# Shaping a nanobody against a protein adenylyltransferase

A phenylalanine sits on a helix of the target, a protein adenylyltransferase from Eubacteriales, amid a mix of nonpolar and charged side chains. The binder facing this site is a nanobody, numbered sequentially along its chain rather than by an antibody scheme. All structures and binding outcomes here are computational estimates, and none has been measured.

Target sequence: MFSKYDVYTTVQSMYCYPDTDVLINKLDIRDKAELKQAEEEFTAVKQMALLQEPIKGRFTKTHLFRIHRFLFEDVYPFAGHIRKEQISKGDTMFYPPDLIDRELERVFKTIHSKKLLAEQDEEKRIQNLSQTMAELNIIHPFREGNGRSTRELIRCMALEYGLHINWGNTDRETLINAAIAAVDDDMAFCDVLRQCIEKKDT

Starting nanobody: QVQLVESGGGLVRTGGSLRLSCAASGSNTDILMTKWYRQAPGLQREWIATILPTGFKHYASSVEGRFTGSRENEETVYLYLNNLEPEDTAVYYCEVFILSTARYYWGQGTQVTVSS

A model of the two together, with the target as the first chain:
């Protein structure tokens, strides 16, 4: 199932083909499992390129939008654009579309106004990464691809600390459980981050 | 600098075949993703195929079963056009994503004309 979000049980999503839960896409794929496979293949190619050359930016909402666009522009017409419909997952209701832009501005402004990137203490660095990751998770600014785009932004932040994250060191279930816990505890990603930090620059 | 050249177009009768090639030149020209498009006179450019280095291939329904893409190496990709019909007449373009530059490049296009 590629769309993981509840929109409404009786309302057709504006992002899906009529009478389906298959996301409208640039590949003209109408089967949910085929779309999932194709998206994974396309994003893997793009992630390989980002490992070689990360998208440079100033840790702003635009930086996040550029990451999402790069990862998904070959698959989805909504790549790099804030969603226009309410979504939820399980018991988590994500931010209303009308509030996403303002809340993203707040999150990224905090990175700069509190000088999070200047932090020298490793534990506080991990806490800063977890806090930012948790904030972006609850906002959930895109119709799909929030996990991968958020993780890439966090990987870029970690690089500013000289910390090299390999997200392959964790699994989907662990990430989902941390994201659920992160709704009430913005330190919930710290253990996942420790597991995924492989290499440290001196 | 990366230069991208399509070739292999031409005039062919209905039912015929052609092989289009898309070749990158320059230093460090690893093609990671190739998309093929075509543009018939008076129409919008239409996506027709995508080829990834993992072996994943995806085709538009209008050409599926007749067209086959293949990656020859890091610098060259082919599109085999089989059982051609007059409706396949178009300029064919490749768009490639090059690893070393992390950028998309377009070729100039190659004309395919299918006569009845």
């Amino acid at each position: 199932m590629f769309s993981k979000y509840d929109v409404y049980t009786t309302v057709q999503s504006m992002y899906c083909y009529p009478d389906t839960d298959v996301l409208i896409n640039k590949l003209d794929i109408r089967d949910k499992a085929e779309l999932k496979q194709a998206e994974e293949e396309f994003t893997a190619v793009k992630q390989m390129a980002l490992l070689q050359e990360p998208i440079k930016g100033r840790f702003t909402k635009t930086h996040l939008f550029r990451i999402h666009r790069f990862l998904f522009e070959d698959v989805y017409p909504f790549a790099g654009h804030i969603r226009k419909e309410q979504i939820s997952k399980g018991d988590t209701m994500f931010y209303p579309p009308d509030l996403i832009d303002r809340e993203l501005e707040r999150v990224f402004k905090t990175i700069h106004s509190k000088k999070l990137l200047a932090e020298q203490d490793e534990e506080k660095r991990i806490q800063n990464l977890s806090q930012t990751m948790a904030e972006l998770n609850i906002i959930h600014p895109f119709r799909e691809g929030n996990g991968r785009s958020t993780r890439e932004l966090i990987r870029c932040m970690a690089l500013e600390y000289g910390l090299h994250i390999n997200w392959g060191n964790t699994d989907r279930e662990t990430l989902i459980n941390a994201a659920i816990a992160a709704v009430d505890d913005d330190m919930a990603f710290c253990d996942v981050l420790r597991q995924c930090i492989e290499k440290k620059d001196t | 600098q990366v230069q991208l050249v399509e070739s292999g177009g031409g005039l062919v009768r209905t039912g015929g075949s052609l092989r289009l090639s898309c070749a990158a030149s320059g230093s460090n020209t690893d093609i990671l993703m190739t998309k093929w498009y075509r543009q018939a006179p008076g129409l919008q450019r239409e996506w027709i195929a995508t080829i990834l280095p993992t072996g994943f291939k995806h085709y538009a329904s209008s050409v599926e079963g007749r067209f086959t893409g293949s990656r020859e190496n890091e610098e060259t990709v082919y599109l085999y056009l089989n059982n051609l019909e007059p409706e396949d007449t178009a300029v064919y373009y490749c768009e490639v994503f090059i690893l070393s530059t992390a950028r998309y490049y377009w070729g100039q296009g190659t004309q395919v004309t299918v006569s009845s």

Each variant applies one or two swaps to the best nanobody so far, the working design, and is compared with it.

## 1. Leu52Glu

Variant Leu52Glu is predicted to be affinity-lowering and is set aside. In the binder's CDR2, Leu52 lies against target Glu41, Phe42 and Val45. The variant has no reliable pose, but a carboxylate plausibly suits neither the nonpolar pair nor the like charge of Glu41.

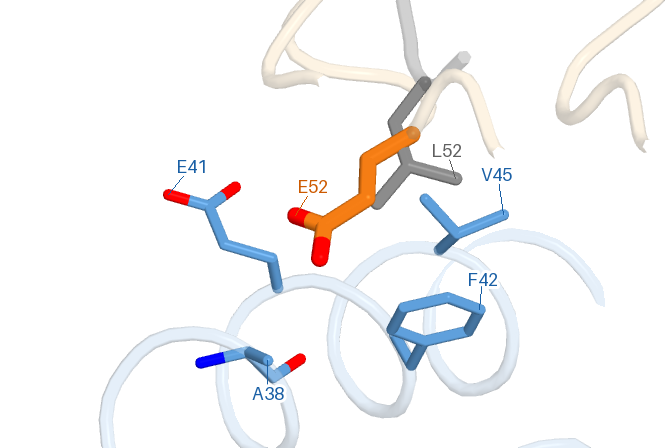
Leu52Glu overlaid on the earlier pose, with the old side chain gray, the new one orange, and target Ala38, Glu41, Phe42 and Val45 blue. Throughout, dashed lines are the polar contacts of just the one model drawn; the text counts only contacts that most of the models share.

## 2. Phe56Tyr and Phe97Glu

The modelled interaction benefits from Phe56Tyr with Phe97Glu, and this becomes the working design. Tyr56 in CDR2 keeps the phenylalanine's contacts with target Ala38, Glu41 and Phe42. In CDR3, Glu97 gives up target Ala49 and Phe70 and forms a salt bridge with Lys46, though close to the like charges of Glu73 and Asp74. Neither swap can be credited alone.

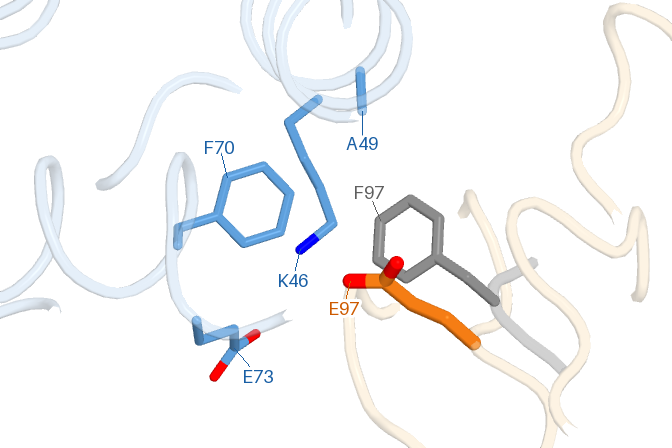
Phe97Glu beside target Lys46, Ala49, Phe70 and Glu73.

## 3. Glu97Ser and Leu99Val

It would seem that Glu97Ser with Leu99Val leaves predicted affinity lower, so neither is kept. Ser97 loses the salt bridge and finds no steady partner. Nearby in CDR3, Leu99 rests on target Ala49, whereas valine only grazes Gln52. Both shorter side chains probably reach too little of the surface.

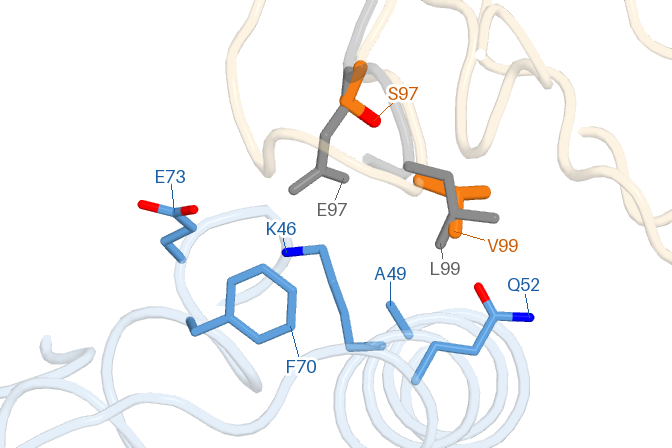
Glu97Ser and Leu99Val near target Lys46, Ala49, Gln52, Phe70 and Glu73.

## 4. Leu32Met and Tyr56Asp

With Leu32Met and Tyr56Asp, the binder's computed hold is far looser, and the working design stands. Leu32 in CDR1 normally meets target Val45, and Tyr56 covers Ala38, Glu41 and Phe42. No dependable pose emerges. Trading a ring for an acid beside Glu41 is a likely cause, though methionine may contribute.

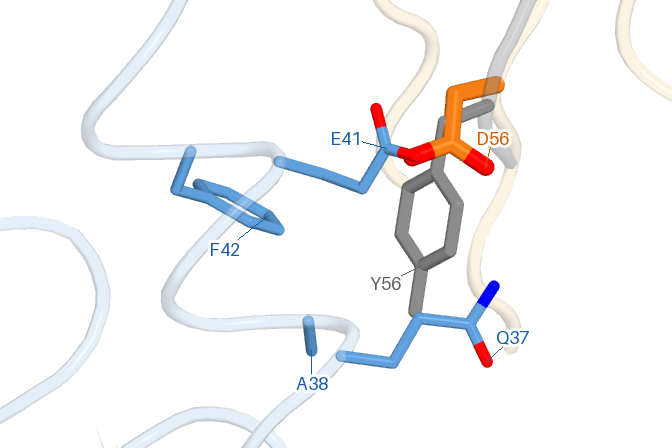
Tyr56Asp overlaid on the earlier pose, near target Gln37, Ala38, Glu41 and Phe42.

## 5. Leu52Phe and Leu99Ile

The variant carrying Leu52Phe and Leu99Ile is predicted to be strongly affinity-lowering and is dropped. Its pose is too uncertain to show what becomes of either leucine's contacts. A ring may crowd the space by target Phe42 and Val45, but the isoleucine's share is unknown.

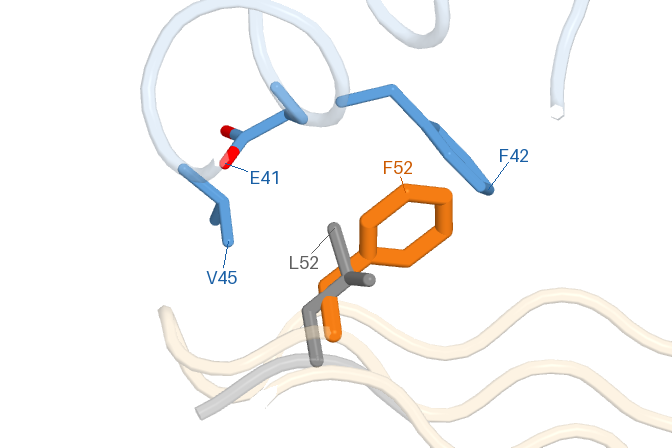
Leu52Phe overlaid on the earlier pose, near target Glu41, Phe42 and Val45.

## 6. Leu99Ala

The modelled interaction is essentially unaffected by Leu99Ala, and leucine stays. Alanine loses the contact with target Ala49 and makes no lasting replacement. That contact therefore appears dispensable, which points toward Ser97 as the liability in variant 3.

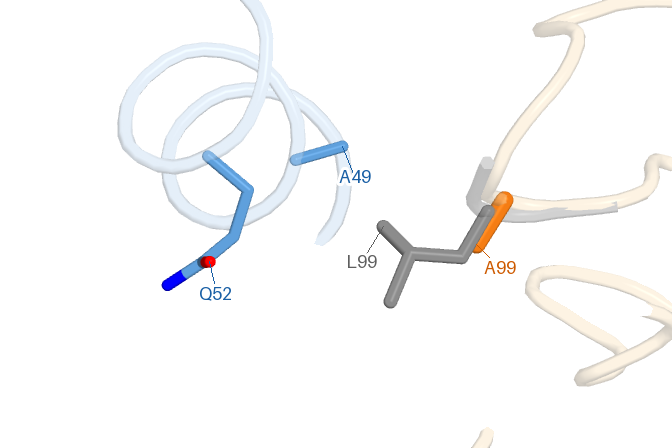
Leu99Ala near target Ala49 and Gln52.

## 7. Leu52Pro and Tyr56Pro

Leu52Pro with Tyr56Pro appears to leave predicted affinity far lower, and both are discarded. No trustworthy pose remains. The pair removes side chains that cover target Glu41 and Phe42, and proline, with its constrained backbone and missing amide hydrogen, may also distort CDR2.

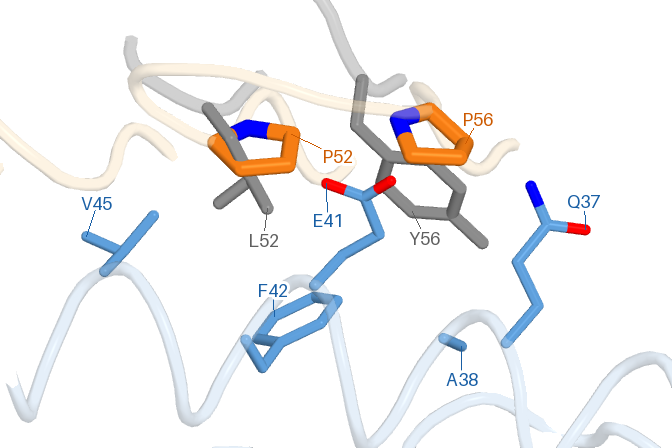
Leu52Pro and Tyr56Pro overlaid on the earlier pose, near target Gln37, Ala38, Glu41, Phe42 and Val45.

## 8. Glu97Leu

The swap is Glu97Leu, and the computed hold becomes far tighter, giving a new working design. Leucine forfeits the salt bridge but still lies along target Lys46 and also reaches Phe70. Elsewhere, binder Leu32 gains target Met48, binder Met33 gains Val45, and binder Thr54 hydrogen-bonds to Glu41, while CDR3 sheds some other packing. Nonpolar contact without repulsion from target Glu73 and Asp74 seems worth more than the charge pair.

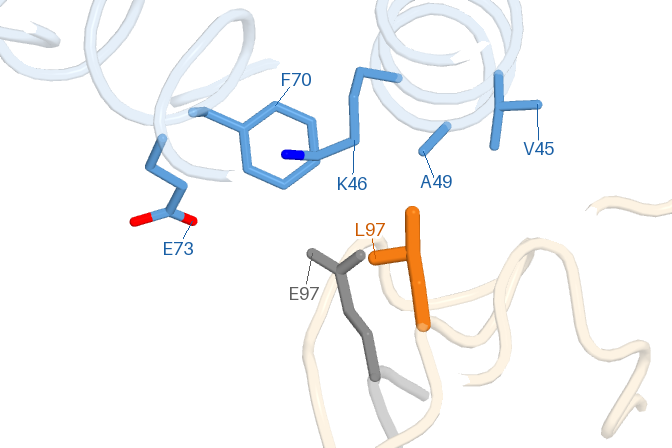
Glu97Leu among target Val45, Lys46, Ala49, Phe70 and Glu73.

## 9. Leu99Glu

Variant Leu99Glu is predicted to be affinity-preserving and is not adopted. Leu99 now rests against target Gln52, and glutamate does the same. Tolerance of a charge suggests an exposed position at the rim of the interface.

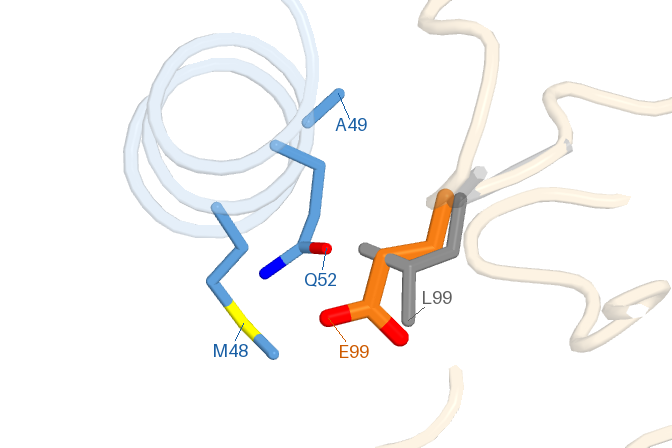
Leu99Glu near target Met48, Ala49 and Gln52.

## 10. Thr54Asn and His58Met

The modelled interaction suffers with Thr54Asn and His58Met, both in CDR2, so the working design is unchanged. Asn54 only brushes target Glu41, where threonine makes a hydrogen bond. Met58 keeps target Leu27 and Ile29 and adds Phe42, but lacks histidine's hydrogen bond to the Leu27 backbone. The added packing apparently cannot repay the lost bonds, whose separate costs are unknown.

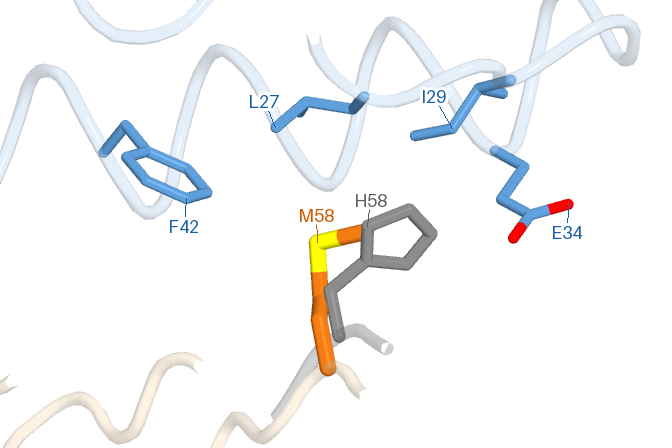
His58Met near target Leu27, Ile29, Glu34 and Phe42.

## 11. Tyr56His

It would seem that Tyr56His leaves predicted affinity much lower, and tyrosine is retained. Histidine gains a hydrogen bond to target Glu41 but loses Ala38 and Phe42. Binder Thr54 and His58 also lose their hydrogen bonds, and binder Leu52 leaves Val45. A larger, less polar ring probably helps seat the whole loop.

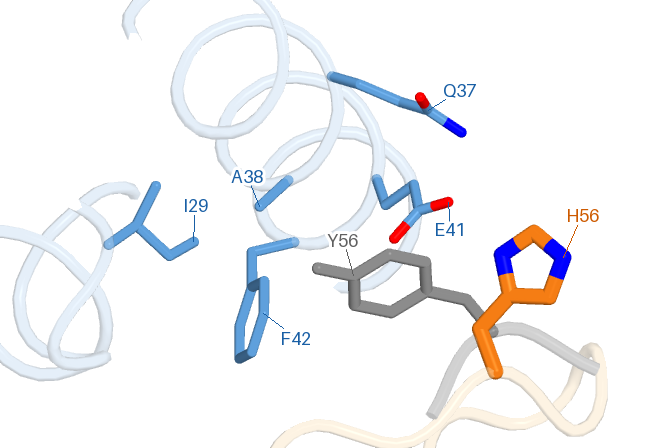
Tyr56His near target Ile29, Gln37, Ala38, Glu41 and Phe42.

## 12. Leu99Ser

After Leu99Ser, the computed hold is neither appreciably tighter nor looser, and leucine remains. Serine trades packing on target Gln52 for glancing contact with it and Ala49, again suggesting that this position bears little load.

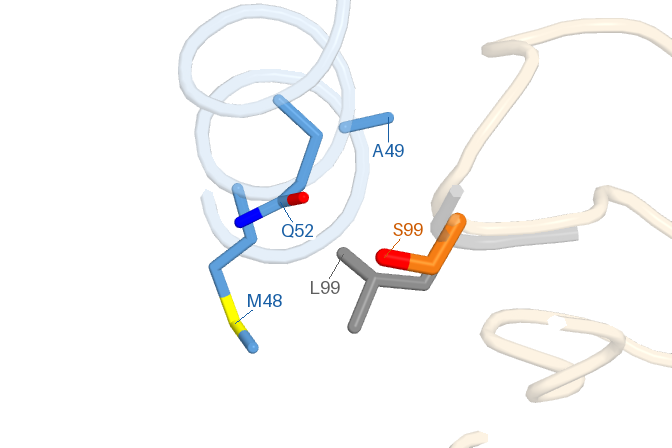
Leu99Ser near target Met48, Ala49 and Gln52.

## 13. Leu32Ile and Tyr104Ile

Variant Leu32Ile with Tyr104Ile is predicted to be affinity-lowering and is not kept. Ile32 retains target Val45 and Ala49 but loses Met48. In CDR3, Tyr104 hydrogen-bonds to target Lys46 and Asp74, whereas isoleucine has no polar group and no steady contact. That looks the greater loss, although the swaps are not separated.

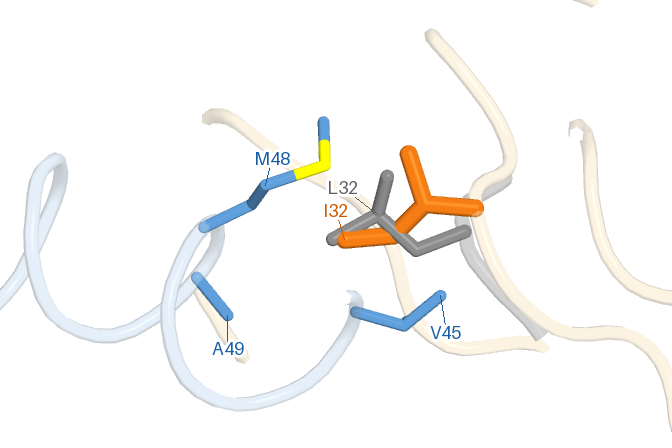
Leu32Ile near target Val45, Met48 and Ala49.

## 14. Tyr104Trp

The modelled interaction suffers with Tyr104Trp, so tyrosine stays. Tryptophan merely skims target Lys46, Glu73 and Asp74, and the hydrogen bonds disappear. Aromatic character seems insufficient here: tyrosine's hydroxyl can both donate and accept, which suits a neighboring acid and amine.

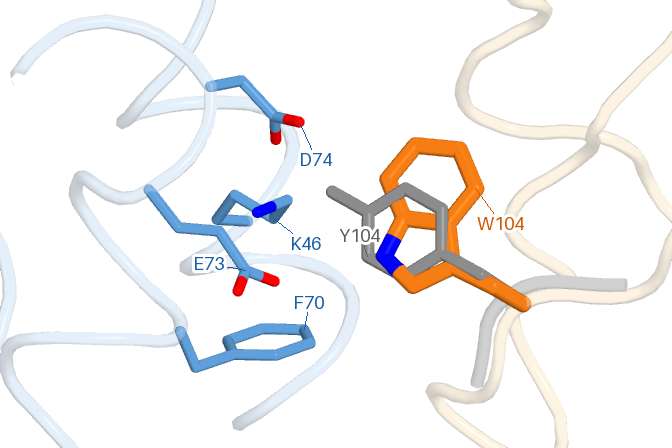
Tyr104Trp near target Lys46, Phe70, Glu73 and Asp74.

## 15. Pro53Val

Pro53Val appears to leave predicted affinity higher, and it enters the working design. In CDR2, proline packs against target Val45, while valine hardly reaches it. The contacts do not explain the gain; a less constrained backbone is one possibility.

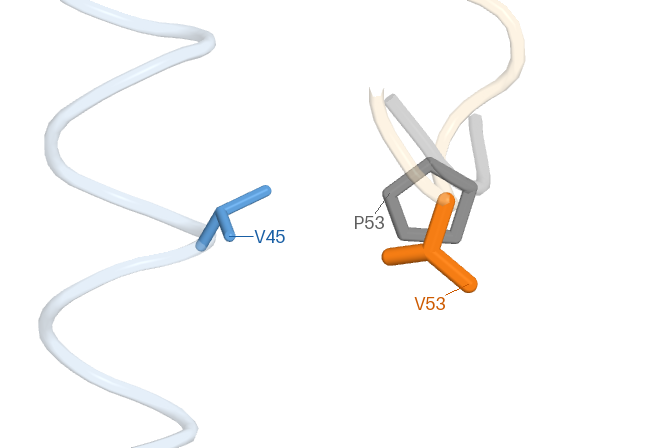
Pro53Val beside target Val45.

## 16. Leu52Phe

With Leu52Phe alone, the computed hold is far looser, and leucine is kept. The ring still meets target Glu41, Phe42 and Val45, but other binder residues let go: Tyr56 of Phe42, Met33 of Asp74, and His58 of the Leu27 backbone. The extra bulk probably displaces its neighbors, which would also fit variant 5.

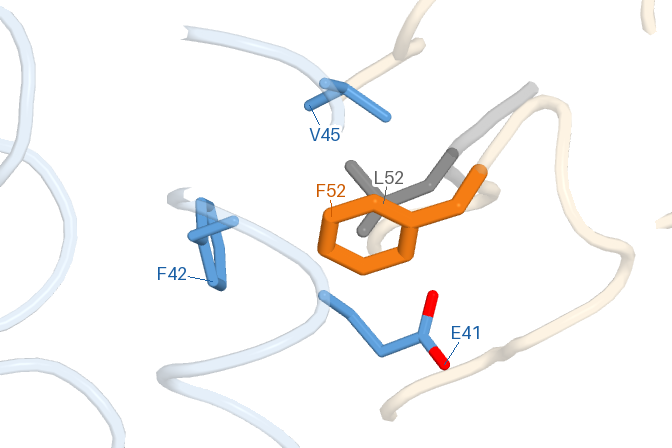
Leu52Phe against target Glu41, Phe42 and Val45.

## 17. Thr101Tyr and Tyr104Trp

Variant Thr101Tyr with Tyr104Trp is predicted to be affinity-lowering and is set aside. Position 101 in CDR3 only grazes target Glu53 with either side chain. Trp104 now lies against target Lys46 and Asp74 but still lacks tyrosine's hydrogen bonds, the likely cost given variant 14.

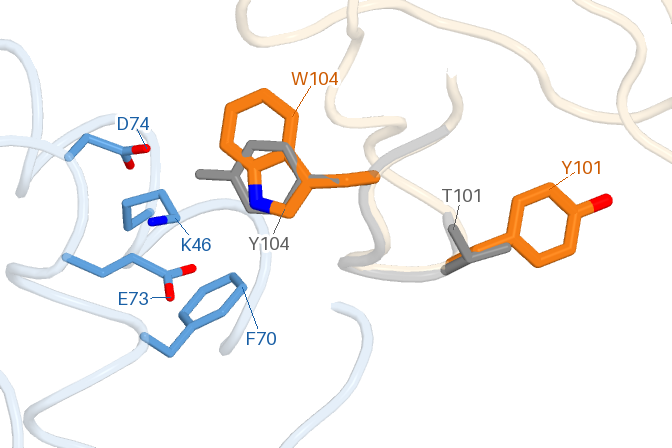
Thr101Tyr and Tyr104Trp with target Lys46, Phe70, Glu73 and Asp74.

## What the target asks of a binder

The best design is variant 15, which differs from the start by Pro53Val, Phe56Tyr and Phe97Leu. It is predicted to bind far better, with a confidently modelled interface.

Final nanobody: QVQLVESGGGLVRTGGSLRLSCAASGSNTDILMTKWYRQAPGLQREWIATILVTGYKHYASSVEGRFTGSRENEETVYLYLNNLEPEDTAVYYCEVLILSTARYYWGQGTQVTVSS

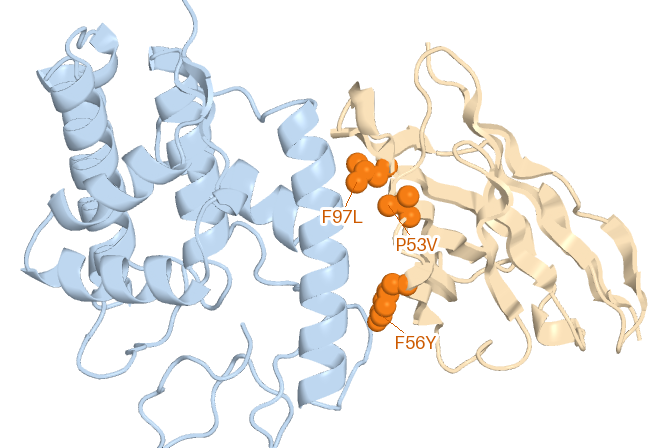
The final complex, with the target pale blue, the binder pale orange, and side chains that differ from the start as orange spheres.

The predictions favor well-fitted nonpolar cover for the target's helix. Binder position 52 prefers leucine over Phe42 and Val45, and position 56 a tyrosine ring across Ala38 and Phe42. Leucine at binder position 97 suits Lys46 and Phe70. Binder Leu32 and Met33 extend the cover, and valine is preferred to proline at 53 for unclear reasons.

Around this core, the favored design keeps its polar anchors: binder Tyr104 to target Lys46 and Asp74, binder Lys35 in a salt bridge with Asp74, binder Thr54 to Glu41, and binder His58 to the Leu27 backbone. Binder position 99 tolerates small or acidic side chains.

The predictions argue against acids facing target Glu41 or crowding Glu73 and Asp74. On the binder, they also disfavor an aromatic ring at 52, histidine at 56, paired prolines at those positions, and giving up the hydroxyl at 104.